Client: The target is Peptidase M23: MSSAEKTYMILIRLANENVTPKHLRENAPLIKAVIEKYSQKDCQLVFTSPDGSTFGWLLNTEQPLGKLKAALYGKTKDTDTSPLFNGDSFLGMELGKDFEGTGFSNGWTWLQHHQR

The starting antibody Fv is: VH: QVQLVESGGGVVRPGRSLRLSCAASGFTISSFAYNWVRQAPGKGLEWVAYIENDGDDKYYRDSVKGRFTISRDDSKNTLYLQMNSLRTEDTAVYYCARDWRPKPPSGGSSYGESVWGLGTTVTVSS VL: DIVMTQSPLSLSVTPGEPASISCRSSQSLVNDFELNLLDWYLQKPGHSPQLLIYLASNRASGVPDRFSGSGSGTEYTLKISRVEAEDVGVYYCMQSISTSYTFGQGTKLEIK

Predicted structure:
């Protein structure tokens, strides 16, 4: 019952206090690793704001978004930190078939590749 | 008016110690990360040490590891650089600098603000 | 350590004319969010350094719009569209992608 693959867009906004040089070096890889694990690397970063506080991903997965969200806010096994902290925002939504865009060429190319 | 002021520089012989202070005014140091940067006479900038906004993560250039310690005392609103086993190549003006990406206490932002002290001079000579 | 190489090391510019300074890194400065962890600083004569550009292309607070930064990966450029007398000083790039931050050697800008 299953577990059909779905295409999602997620938006993450870091709290101002969490946008630090250390965070950009150390937590960015943790966030990416969780997204890649849940999508089996079938994912695409589509934008990052110039200050590094806000960024969006497209991903294809059979896993529910709630599990991805729980992994992003949960502590990792290899560190005493989580990819996202209290105060960071997450929004995810399943994409339908009707999409349009101007710019965002990586996202546009990825979405076209995932048309069915 | 947001300000950082260094002090504690001086002339010392090799092998001795100095503690530099960096006093903040107009803001609370606990919300930001900091660097110490030095500049030898007639030379370029050289990064020395970094301390994260919570004080737990500290990084040092290799040539000062084990000799220098960066720290902060939030109750005194002051950063420190403890410099032990000083060498002649440590001779420089030492600046403290607030990282340009501050951690605001309640959701405000000071992104892109440049806050550097005026520097304090350390001379290590025999 | 990541080596940061600036070019040129010195330049003389007629007031009102453009200037361009490049910075090359020995390794990519791009993080996993595709941000370039490269900043530019200016040290005016007799002053402490000041931030000009952060994350390769964002102007710091109070920096005039005649300053612009660009680049990605290992190659970065600071441009001044019309040099003014107050722009005299030494320009430095700095990387913060590693836990051992490094500056370029500096580029001295003078007025002809």
């Amino acid at each position: 019952m299953s577990s059909a693959e779905k295409t999602y867009m997620i938006l993450i906004r870091l709290a101002n206090e969490n946008v630090t040089p250390k965070h950009l070096r150390e937590n960015a890889p943790l966030i990416k690793a969780v997204i890649e694990k849940y999508s089996q690397k079938d994912c695409q970063l589509v934008f990052t704001s110039p200050d590094g506080s806000t960024f969006g991903w497209l991903l294809n997965t059979e896993q529910p978004l709630g599990k991805l969200k729980a992994a992003l806010y949960g502590k990792t096994k290899d560190t005493d930190t989580s990819p996202l902290f209290n105060g960071d925002s997450f929004l995810g939504m399943e994409l339908g078939k009707d999409f349009e865009g101007t710019g965002f060429s990586n996202g546009w190319t990825w979405l076209q590749h995932h048309q069915r | 008016q947001v300000q950082l002021v260094e002090s504690g520089g001086g002339v010392v012989r090799p092998g001795r110690s100095l503690r530099l202070s960096c006093a903040a005014s107009g803001f609370t140091i606990s919300s930001f990360a900091y660097n110490w940067v030095r500049q030898a006479p007639g030379k370029g900038l050289e990064w020395v040490a970094y301390i994260e906004n919570d004080g737990d993560d500290k990084y040092y250039r290799d040539s000062v590891k084990g000799r220098f310690t960066i720290s902060r005392d939030d109750s005194k609103n002051t950063l420190y650089l403890q410099m032990n086993s000083l060498r002649t190549e440590d001779t420089a003006v030492y600046y403290c600098a607030r990282d340009w990406r501050p951690k605001p206490p309640s959701g405000g932002s000071s992104y892109g603000e440049s806050v550097w002290g005026l520097g304090t001079t350390v001379t290590v000579s025999s | 350590d990541i080596v940061m190489t600036q070019s040129p090391l010195s330049l003389s510019v007629t007031p009102g004319e453009p200037a361009s300074i490049s910075c090359r890194s020995s390794q990519s400065l791009v993080n996993d969010f595709e941000l370039n962890l490269l900043d530019w600083y200016l040290q005016k004569p007799g002053h402490s350094p000041q931030l000009l550009i952060y994350l390769a292309s964002n102007r710091a607070s109070g920096v005039p719009d005649r300053f612009s930064g660009s680049g990605s990966g290992t190659e970065y450029t600071l441009k001044i569209s019309r040099v003014e007398a107050e722009d005299v000083g030494v320009y430095y790039c700095m990387q913060s992608i590693s836990t051992s931050y490094t500056f370029g050697q500096g580029t001295k800008l003078e007025i002809k």

Consultant: All structures and binding outcomes here are computed predictions, with no measurements behind them.

Client: Numbering each chain sequentially, take P to N at VH position 104. What is the binding consequence?

Consultant: Decline, as predicted. Proline rests against target N16, while asparagine hydrogen-bonds to it through the backbone. Contacts also appear elsewhere, so they don't explain the loss. The starting design remains our template, the best so far.

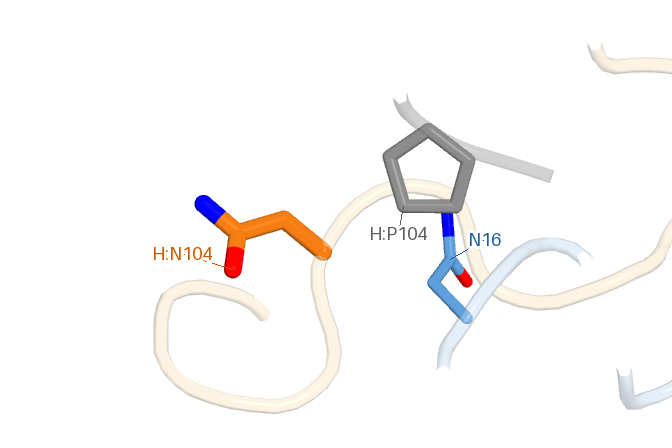
P to N at VH position 104, with the old binder overlaid on the new pose: old side chain gray, new orange, target N16 blue. The close-ups each come from a single predicted structure, whose polar contacts are dashed; the description keeps to bonds found in a majority of the models.

Client: Would D to V at VH position 57, plus N to L at VL position 31, outcompete the template?

Consultant: No, it is predicted to lose badly. Valine cannot keep VH D57's salt bridge to target K22, and leucine lacks the amide of VL N31, which hydrogen-bonds to target L24's backbone. Either could matter, but the variant's pose is too uncertain to interpret.

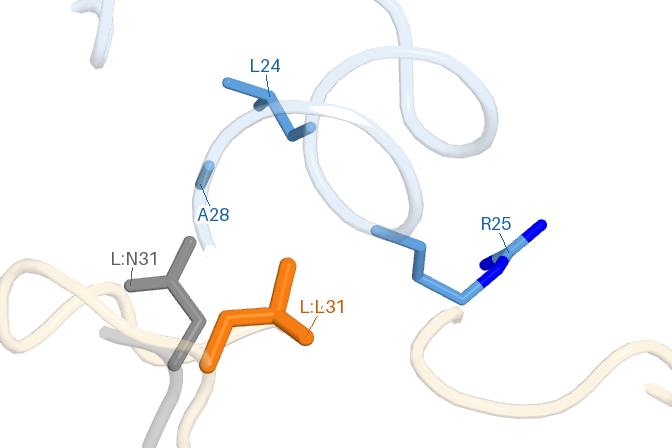
N to L at VL position 31, with target L24, R25 and A28.

Client: Could N to L at VL position 31, with S to Q at VL position 96, give a tighter hold?

Consultant: No, the modelled hold stays similar. VL L31 trades the hydrogen bond for packing against target L24 and R25, while VL Q96 keeps the backbone bond to R25 and reaches target P21. This suggests the valine drove the previous loss, unless glutamine compensates here. Neither swap is kept.

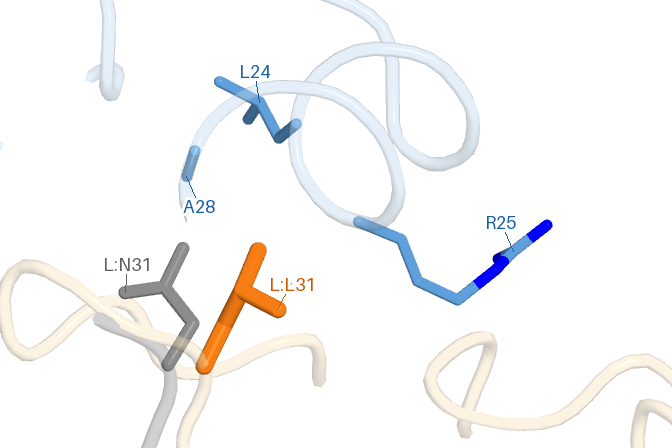
N to L at VL position 31, beside target L24, R25 and A28.

Client: Where does P to S at VH position 104 land relative to the template?

Consultant: On par in the predictions, so the template stands. Serine touches target N16 as proline does. Proline's ring therefore seems dispensable, and the earlier decline may reflect something particular to asparagine.

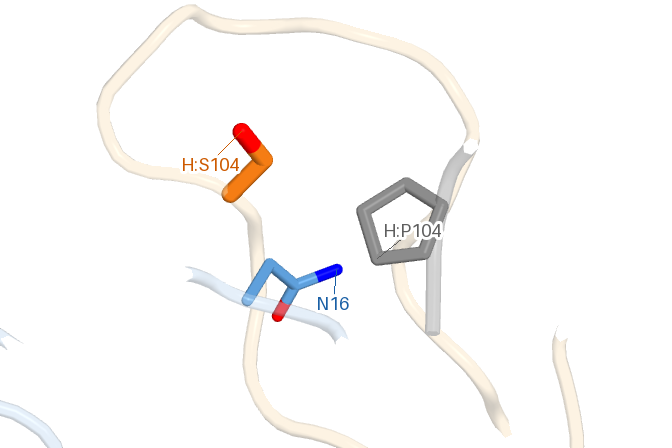
P to S at VH position 104 near target N16, with the old binder overlaid on the new pose.

Client: With D to L at VH position 99, would the complex be more or less stable?

Consultant: About equally stable, as computed. Leucine gives up aspartate's contact with target P21, but neighbouring VH W100 picks one up, perhaps compensating. The swap isn't retained.

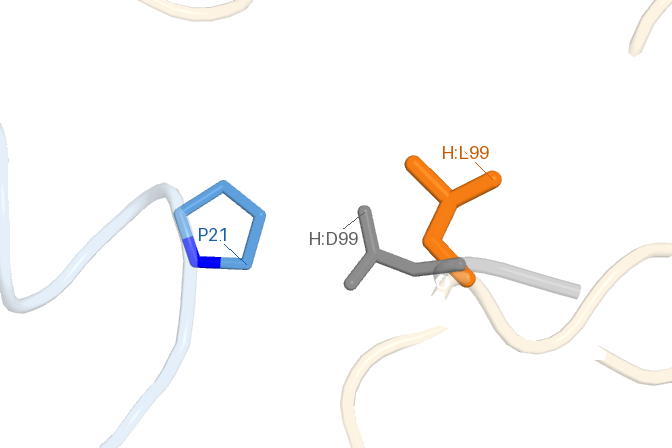
D to L at VH position 99, with target P21.

Client: Give me a verdict on D to E at VH position 99 together with D to E at VL position 32.

Consultant: Improvement, in the prediction, making this the template. Both side chains lengthen and stay acidic. VH E99 still meets target P21; VL E32 still lies against target A28, P29 and K32, though without the salt bridge. Meanwhile, VH E52 exchanges a hydrogen bond to target T20 for a salt bridge to target K22. That may help, but neither swap earns individual credit.

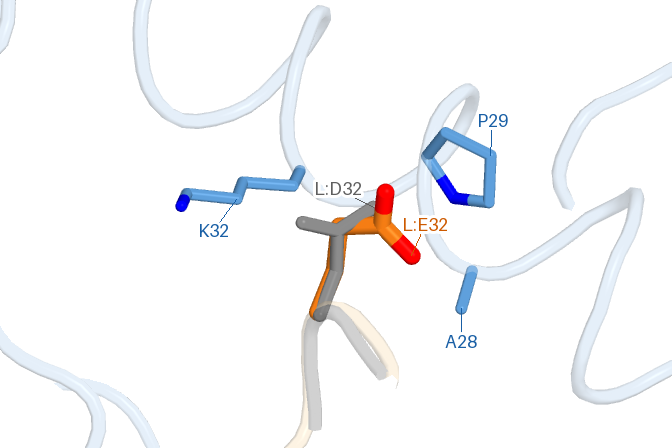
D to E at VL position 32, with target A28, P29 and K32.

Client: Would N to K at VH position 53, plus F to I at VL position 33, outcompete that template?

Consultant: Yes, it is expected to, and both carry forward. VH K53 only grazes target E17 and N18, where asparagine had no steady contact. VL I33 keeps phenylalanine's contacts with target A28 and F55 and its backbone bond to T48, while leaving I31 and W57 to nestle against T48. A smaller branched hydrophobe may suit this patch, though the swaps aren't separated.

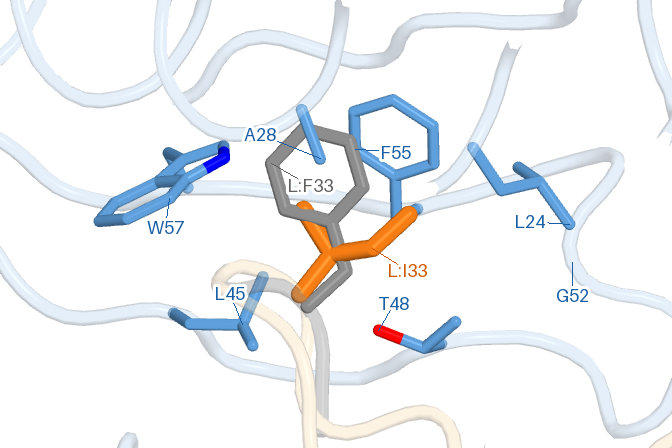
F to I at VL position 33, with target residues including A28, T48, F55 and W57.

Client: Could Y to R at VL position 54 tighten the hold?

Consultant: No, the predicted hold is looser. This framework tyrosine leans on target D51. Arginine touches target P21 instead of pairing with that acid, and VH W100 loses its own P21 contact, so arginine may be disturbing its neighbours. Tyrosine stays.

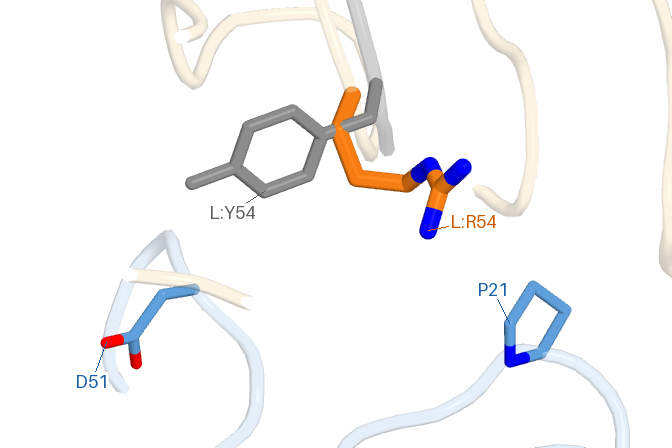
Y to R at VL position 54, with target P21 and D51.

Client: Where does R to W at VH position 101 land?

Consultant: Below the template, as modelled. Arginine contacts target N16 and E17; tryptophan shifts to E17 and T20, and VH P102 and P104 both lose contacts with N16. The bulky ring plausibly unsettles CDR-H3, and it is dropped.

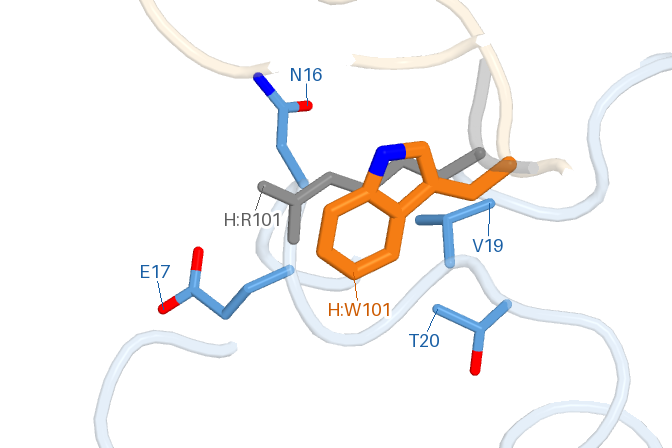
R to W at VH position 101, with target N16, E17, V19 and T20.

Client: Would P to L at VH position 102 make the complex more or less stable?

Consultant: More stable, by prediction, and it becomes the template. Leucine keeps the packing against target V19 and D51, replaces a backbone bond to target N16 with packing, and forms a backbone-to-backbone hydrogen bond with V19. Unlike proline, it has a backbone NH to donate, which may permit that pairing. VH W100 also gains contact with V19.

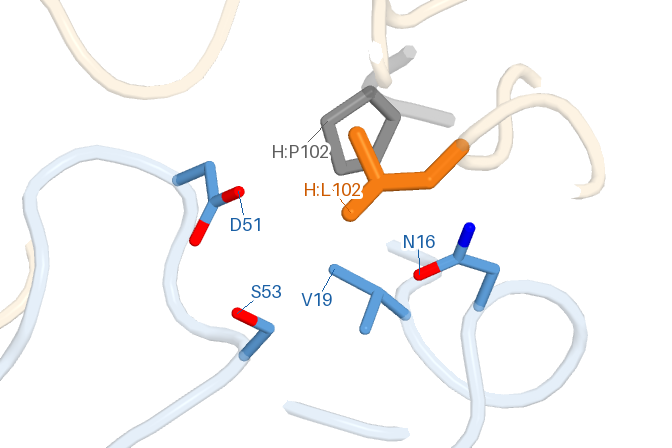
P to L at VH position 102, with target N16, V19, D51 and S53.

Client: What follows from R to W at VH position 101 with E to L at VL position 32?

Consultant: Decline is the prediction, so neither stays. Tryptophan keeps target E17 but loses T20. Leucine loses target A28 and offers no negative charge beside target K32. Since tryptophan already fares worse alone, leucine's share is unclear.

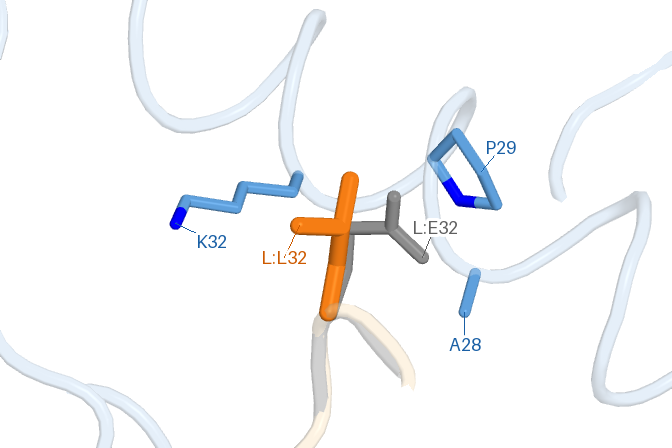
E to L at VL position 32, with target A28, P29 and K32.

Client: Would Y to Q at VH position 50, plus Y to F at VL position 101, outcompete the template?

Consultant: Plausibly not; they are modelled as evenly matched, and the template stands. Glutamine leaves target K22 and merely brushes R25. Phenylalanine still packs against R25 but, lacking the hydroxyl, loses the hydrogen bond. VH D57's salt bridge to K22 also disappears, perhaps offset by a new one from VH E52 to R25.

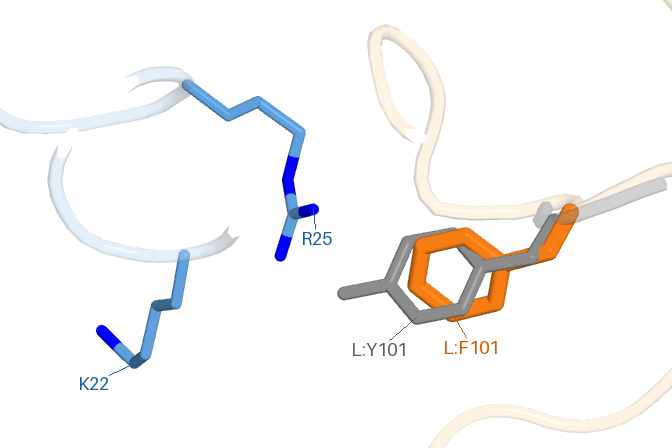
Y to F at VL position 101, with target K22 and R25.

Client: Could W to N at VH position 100, with L to E at VL position 37, give a tighter hold?

Consultant: No, a far looser one is predicted, and both are discarded. Tryptophan covers target V19, T20 and P21, whereas asparagine finds no lasting contact. Glutamate gives up leucine's packing against target R25 and only skims nonpolar P21 and L24. VH L102's backbone bond with V19 goes too. Lost hydrophobic cover is a likely cause, from either swap or both.

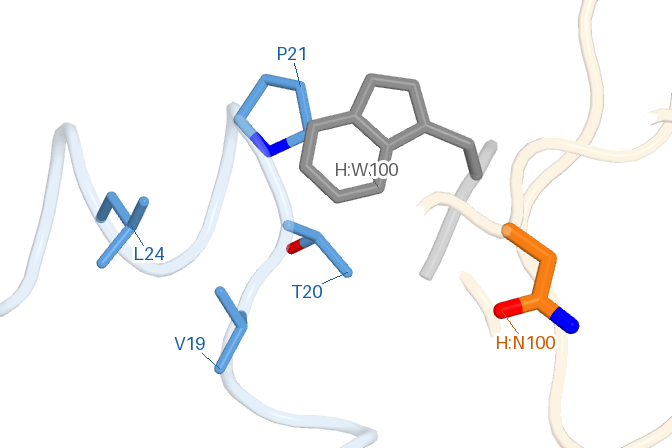
W to N at VH position 100, with target V19, T20, P21 and L24.

Client: Where does K to E at VH position 103, with I to L at VL position 33, land?

Consultant: On par, as computed, so neither is adopted. Glutamate loses lysine's backbone bond to target N16, but VH P104 supplies one. Leucine keeps target A28, F55 and the backbone bond to T48, trading packing against T48 for W57. These exchanges appear to balance.

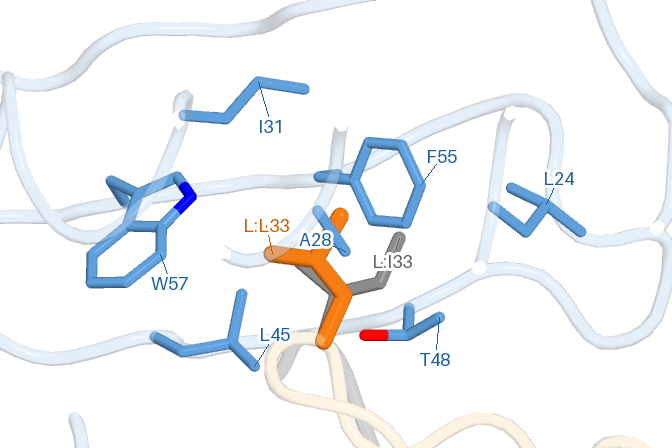
I to L at VL position 33, with target residues including A28, T48, F55 and W57.

Client: Which design is best overall?

Consultant: The one carrying VH K53, E99 and L102 with VL E32 and I33. It is predicted to bind far better than the start, with a confidently modelled interface: VH: QVQLVESGGGVVRPGRSLRLSCAASGFTISSFAYNWVRQAPGKGLEWVAYIEKDGDDKYYRDSVKGRFTISRDDSKNTLYLQMNSLRTEDTAVYYCAREWRLKPPSGGSSYGESVWGLGTTVTVSS VL: DIVMTQSPLSLSVTPGEPASISCRSSQSLVNEIELNLLDWYLQKPGHSPQLLIYLASNRASGVPDRFSGSGSGTEYTLKISRVEAEDVGVYYCMQSISTSYTFGQGTKLEIK

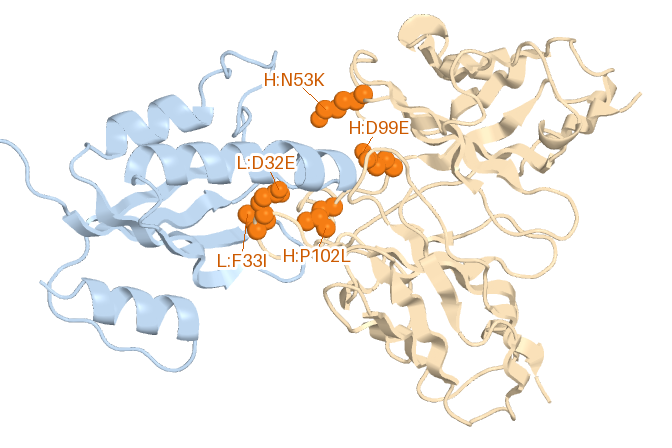
The final complex, target pale blue and binder pale orange, with side chains differing from the start as orange spheres.

Client: What does this target want from a binder?

Consultant: The predictions favor a CDR-H3 fitted along target N16 to P21: a large aromatic at VH 100, arginine at VH 101, and leucine at VH 102 with its backbone free to pair with target V19. They also favor an aliphatic residue at VL 33 against target A28 and F55, and glutamates at VH 99 and VL 32, although the evidence for these three and for VH 100 comes from paired swaps. Around target K22 and R25, they favor nearby acids such as VH D57 and E52, with packing from VL L37 and Y101; individual salt bridges seem exchangeable.

They disfavor tryptophan at VH 101, asparagine at VH 104 and arginine at VL 54. Above all, they argue against making VH D57 and VL N31 hydrophobic together, or making VH W100 and VL L37 polar together.